Designing a minibinder against FliJ

The target is FliJ from Rhodobacterales, a protein of the flagellar export machinery. Our binder has 65 residues and approaches it with two helices.

Target sequence: MRPDRKKSILEKMSRKNLAASLKIKKALADQRSQMSDLEGLLARIRELQASSEEPFYDTPSQFRAARFYSSKLAEQLEMVSNRIELIQTEIDNLVAVTRQDSLKRQKIDRLIAEAKQLIHQHSEREADKKTAYPSVVSRS

Starting binder: MSPFSRRSGRRGRRGRLSPRTRRFALRQALRQYRFFARRARRSGDPALVAIVLSIFVAEVRAILS

The site is mostly helical, running from the target's G40 to S52, through loop residue P55, and from S61 to Q76. Every structure and outcome here is computed, and none is a laboratory measurement. Each candidate changes the binder and is compared with the parent sequence, the best design so far. Changes carry forward only when a candidate becomes the parent.

1. F24, on the binder's first helix, rests against the target's S61. Does F24E cost us predicted binding? No, it gains, and this becomes the parent sequence. Glutamate keeps the contact, although the binder's Q28 loses its hydrogen bond to the target's Q62. A polar side chain probably suits the serine better than an aromatic ring does.

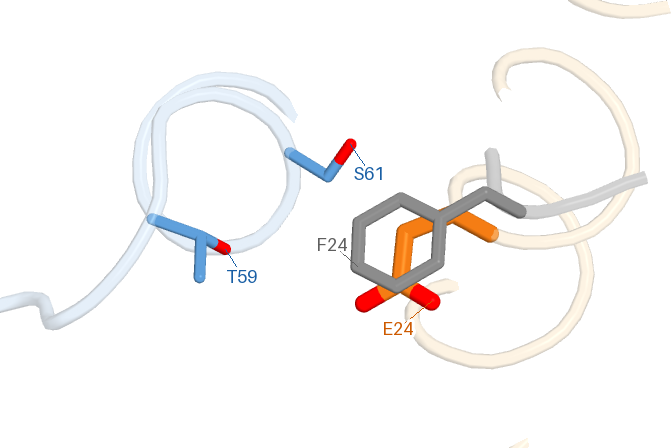
F24E beside the target's T59 and S61, with the old side chain gray, the new one orange and target residues blue. In every panel, a dashed line is a polar contact in that particular model; the description keeps to bonds found in a majority of the models.

2. The binder's F35, on the first helix, meets the target's S51, while I55, on the second, lies against the target's F68, Y69, K72 and L73. Is F35W with I55E predicted to be beneficial, detrimental or neutral? Strongly detrimental. No reliable bound arrangement emerges. Charge in a largely nonpolar patch is a plausible cause, but so is the bulkier tryptophan.

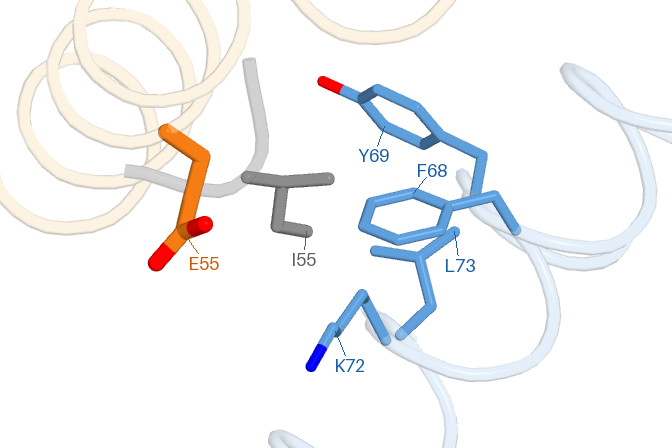
I55E laid onto the parent's pose, with target F68, Y69, K72 and L73.

3. On the second helix, the binder's L48 nestles among the target's L41, R44, I45 and L48, and its E59 touches the target's F68. How should we rate L48F with E59D? Very harmful, by prediction. The binder finds no convincing placement. The ring may crowd its neighbors, or aspartate may be too short.

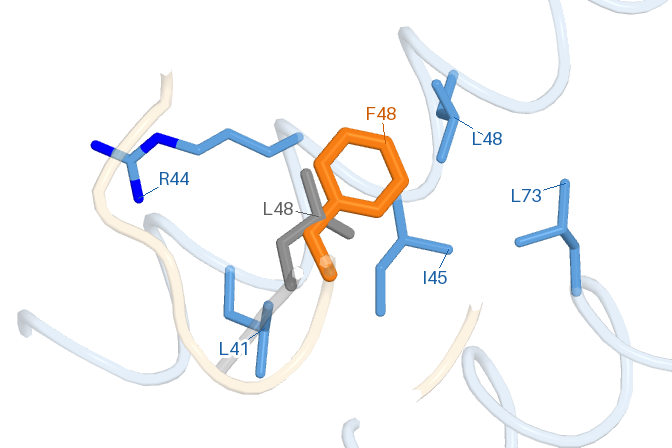
L48F laid onto the parent's pose, with target L41, R44, I45, L48 and L73.

4. Does L48I alone, in that same cluster, cost us anything? Yes, predicted binding falls. Isoleucine keeps leucine's partners, and the binder's I51 even gains the target's I45, so the contacts do not explain it. Branching close to the backbone may suit this helix poorly.

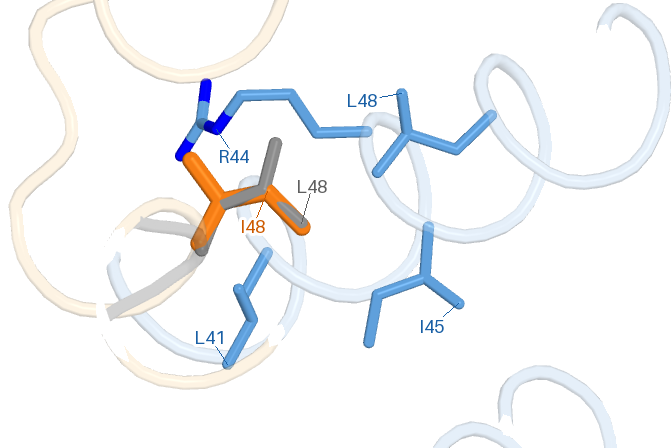
L48I among target L41, R44, I45 and L48.

5. The binder's F35 touches the target's S51, and its I51 spans the target's L41 and Q76. Which word fits F35L with I51T? Detrimental, and severely so in the prediction. The complex cannot be modelled with confidence. Both changes trim nonpolar surface, and either could be responsible.

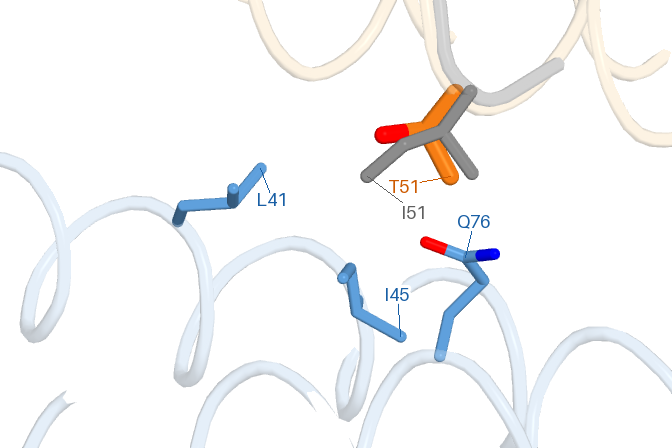
I51T with target L41, I45 and Q76.

6. The binder's E24 touches the target's S61, and its L48 sits in the cluster around the target's I45. How do we rate E24N with L48D? Harmful, the prediction says. Asparagine makes no lasting contact, and the binder shifts. Aspartate forms a salt bridge with the target's R44 but leaves L41 and I45, so the new charge pair may come at the price of the original fit.

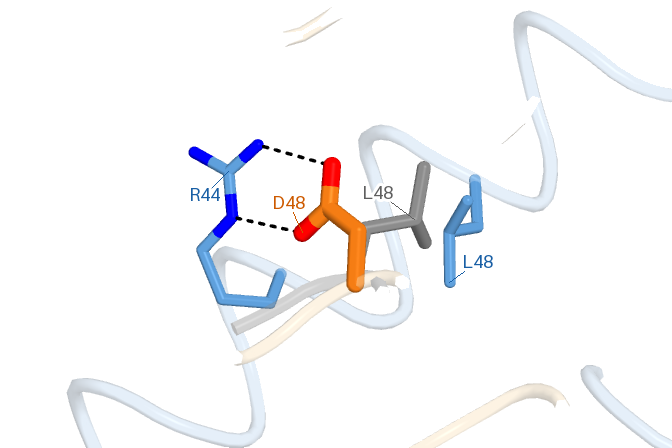
L48D with target R44 and L48, the old binder laid onto the new pose.

7. On the second helix, the binder's F56 grazes the target's Y69, and E59 leans on the target's F68. Do F56H and E59Q cost us binding? No, they bring a predicted gain, and both enter the parent sequence. Histidine has no stable target contact. Glutamine keeps F68 and adds a hydrogen bond to the target's A65 backbone, plausibly because an amide can donate where a carboxylate cannot. Still, we cannot divide the credit.

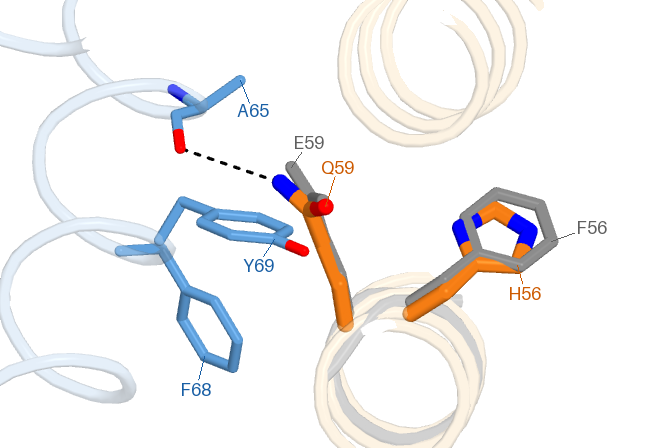
E59Q and F56H with target A65, F68 and Y69.

8. The binder's loop residue D45 makes a salt bridge with the target's R44, and Q59 has that backbone bond. Is D45E with Q59T beneficial, detrimental or neutral? Detrimental, as modelled. Glutamate only skims the target's L41 and R44, while threonine keeps F68 without bonding to A65. Both polar links probably depend on side-chain length, and new contacts from the binder's P3 and F4 do not make up the loss.

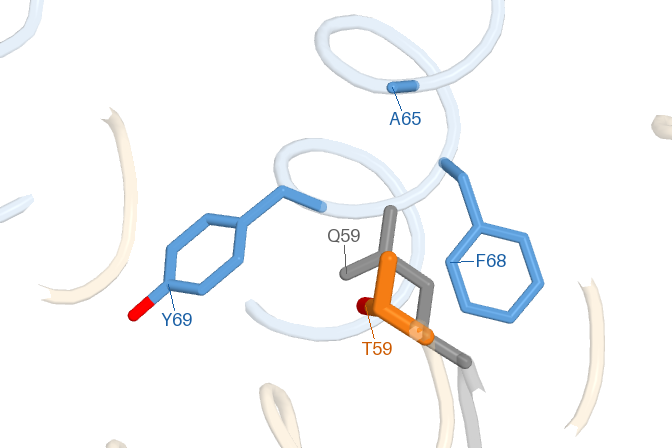
Q59T with target A65, F68 and Y69.

9. P3, in the binder's opening loop, has no lasting contact with the target. What rating does P3V earn? Neutral, by prediction, so the parent stays. Valine also stays clear of the target, which probably explains the indifference.

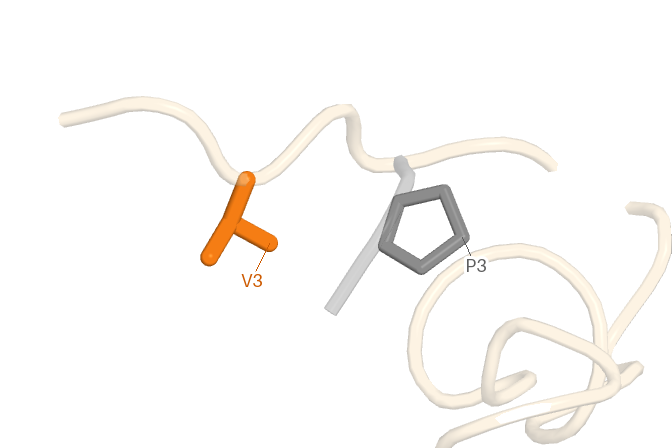
P3V, the old binder laid onto the new pose, with no target residue near enough to draw.

10. On the first helix, the binder's Q32 lies against the target's A65 and Y69, and F35 against S51. Do Q32E and F35Y cost us anything? Yes, a great deal of predicted binding. Glutamate and tyrosine form hydrogen bonds to the target's backbone at A66 and S51 respectively, and both touch its F56, but glutamate leaves Y69. Burying polar groups may cost more than these bonds repay.

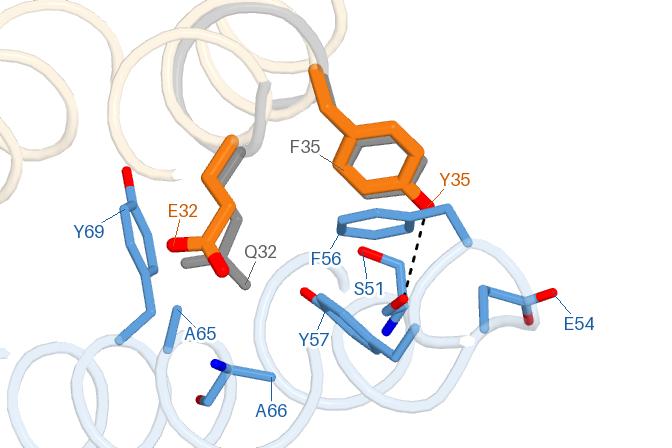
Q32E and F35Y with target S51, F56, A65, A66 and Y69.

11. The binder's Q32 again touches the target's A65 and Y69, while A58, on the second helix, touches F68. Which word suits Q32A with A58E? Beneficial, in the prediction, and this is the new parent sequence. Alanine keeps both partners, and glutamate adds a salt bridge to the target's K72. The binder's E24 also now hydrogen-bonds to S61. A compact residue at 32 and a matched charge at 58 may both help.

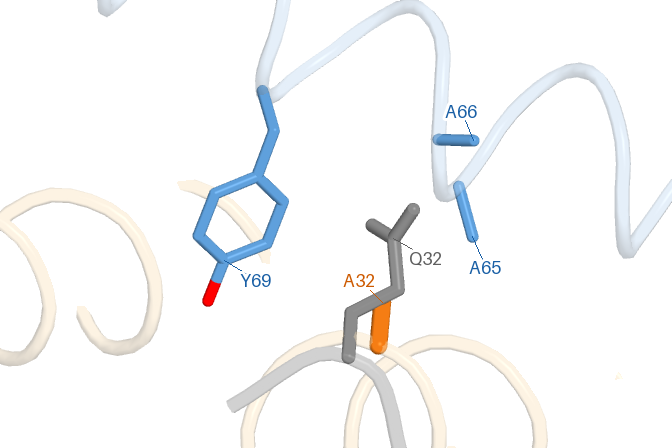
Q32A with target A65, A66 and Y69.

12. The binder's E24 bonds to the target's S61, and I55 packs against the target's F68, Y69, K72 and L73. How do we rate E24L with I55Y? Very harmful to predicted binding. Leucine touches S61 without bonding. Tyrosine bonds to the K72 backbone but gives up F68, and the binder's A47, L48 and E58 all lose packing. The large ring may be prying the second helix away.

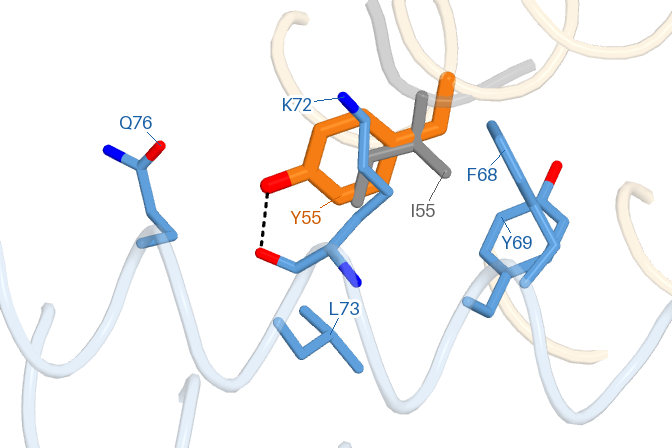
I55Y with target F68, Y69, K72, L73 and Q76.

13. The binder's Y33, on the first helix, brushes the target's Y69, and E58 pairs with the target's K72. Is there a price for Y33H with E58K? Yes, predicted binding weakens. Histidine gains a hydrogen bond to Y69, but lysine keeps only F68. Replacing an attraction to K72 with a like charge is the likelier cause.

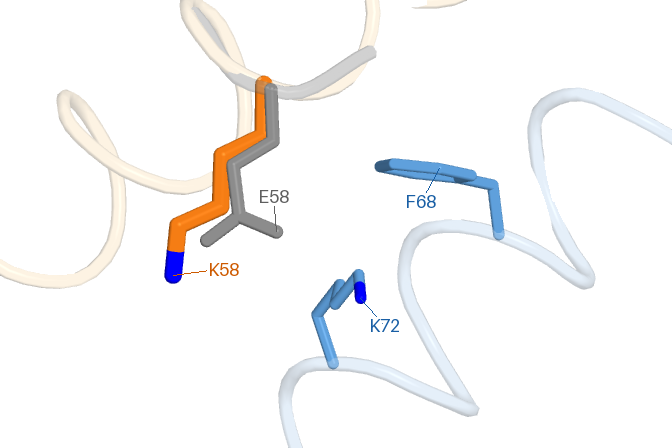
E58K with target F68 and K72.

14. The binder's E24 bonds to the target's S61, and V52, on the second helix, lightly touches the target's L48 and Y69. Is E24S with V52E beneficial, detrimental or neutral? Heavily detrimental, as computed. No dependable pose appears. Glutamate may put charge in a sheltered spot, though the shortening at 24 could contribute.

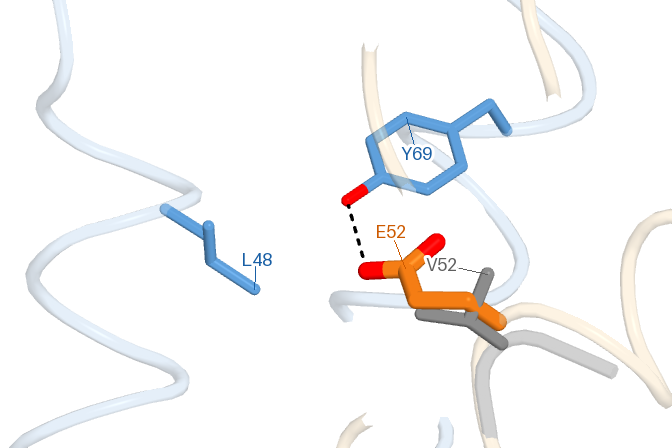
V52E with target L48 and Y69.

15. With the binder's E24 bonded to the target's S61 and its Y33 just reaching the target's Y69, how do we rate E24P with Y33E? Very harmful, we predict. Both new residues merely graze those partners, and the binder's F35 loses the target's S51. Proline may distort the first helix, and removing the tyrosine could unsettle the fold.

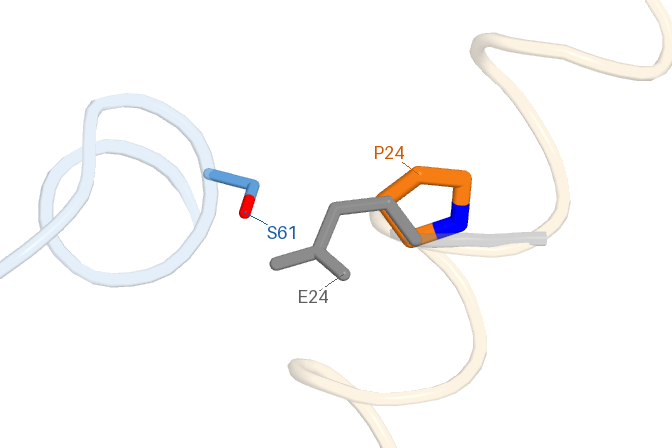
E24P beside target S61.

16. The binder's Q28 rests on the target's S61 and Q62, and F35 on S51 and P55. Do Q28A and F35H cost us anything? No, predicted binding holds, and the parent stays. Alanine keeps both contacts, histidine moves to the target's F56, and the binder's E24 loses its bond to S61. Fresh packing by the binder's R31 and Q59 may compensate.

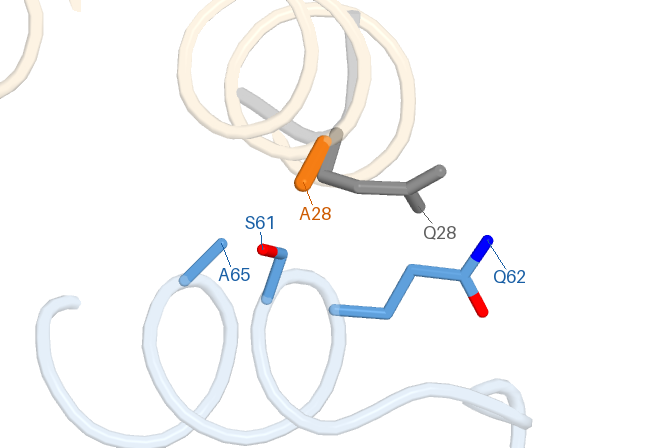
Q28A with target S61, Q62 and A65.

17. The binder's loop residue R6 has no settled contact, while E24 bonds to the target's S61. Which word fits R6E with E24D? Neutral, as modelled, so we keep the parent. Position 6 remains uninvolved and aspartate preserves the bond, suggesting that either acid serves.

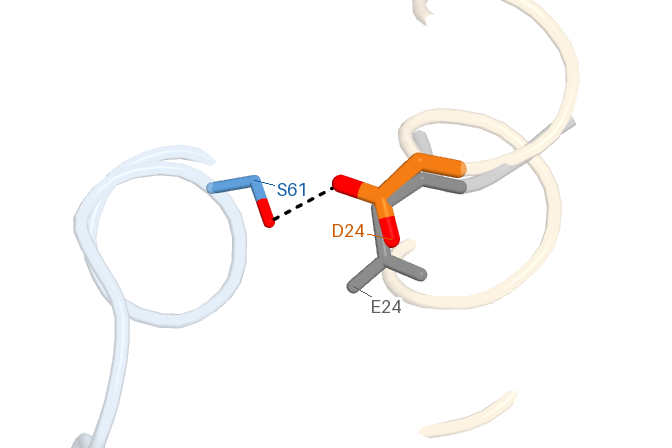
E24D beside target S61.

18. The binder's P3 is away from the interface, while its L48 touches the target's L41, R44, I45 and L48. How do we rate P3V with L48A? Neutral in the prediction, and the parent stays. Valine remains free, and alanine barely reaches L41 and R44. The binder's I51 picks up the target's I45, but it does so with L48I too, so the contacts leave this tolerance unexplained.

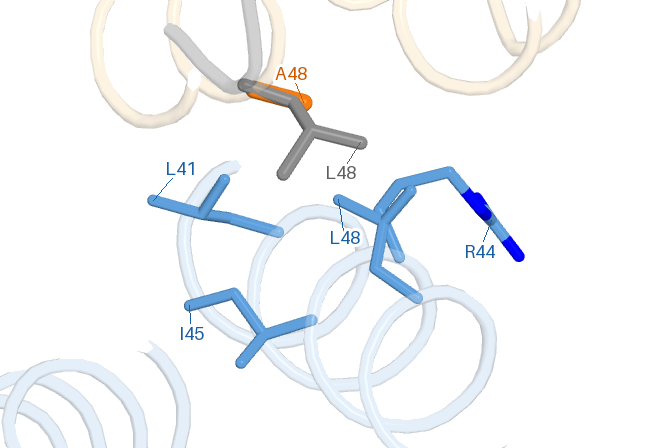
L48A with target L41, R44, I45 and L48.

The best design is candidate 11, carrying F24E, Q32A, F56H, A58E and E59Q. Its interface is modelled with confidence, and its predicted binding is far better than that of the start.

Final binder: MSPFSRRSGRRGRRGRLSPRTRREALRQALRAYRFFARRARRSGDPALVAIVLSIHVEQVRAILS

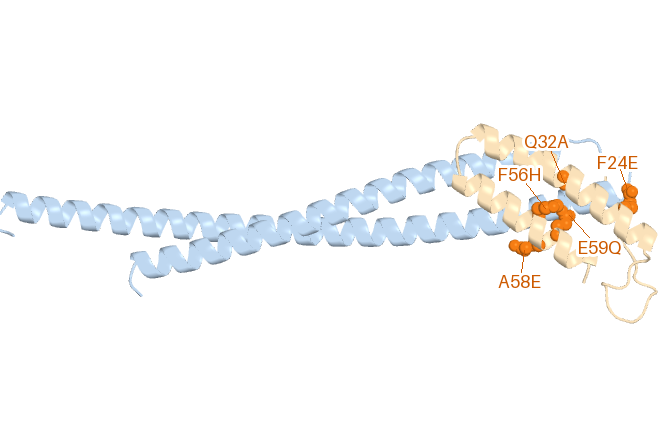
The final complex, with the target pale blue, the binder pale orange and the changed side chains as orange spheres.

So what does this target want? The predictions favor a nonpolar center, with binder I51 against the target's L41 and Q76, and I55 against its F68, Y69, K72 and L73. Binder F35 and F36 cover the target's stretch from L48 to P55, though F36 goes untested. Leucine suits binder position 48, where alanine is tolerated and isoleucine does worse.

Around that center, they favor an acid at binder position 24 for the target's S61, alanine at 32 against A65 and Y69, glutamate at 58 for K72, and glutamine at 59 for the A65 backbone, alongside histidine at 56. Aspartate at 45 is worth keeping near the target's R44.

They argue against acids at binder positions 48, 52 and 55, larger rings at 35, 48 and 55, lysine at 58 and proline at 24, although each of these warnings rests on paired changes. They also give no reason to trade good packing for an extra hydrogen bond.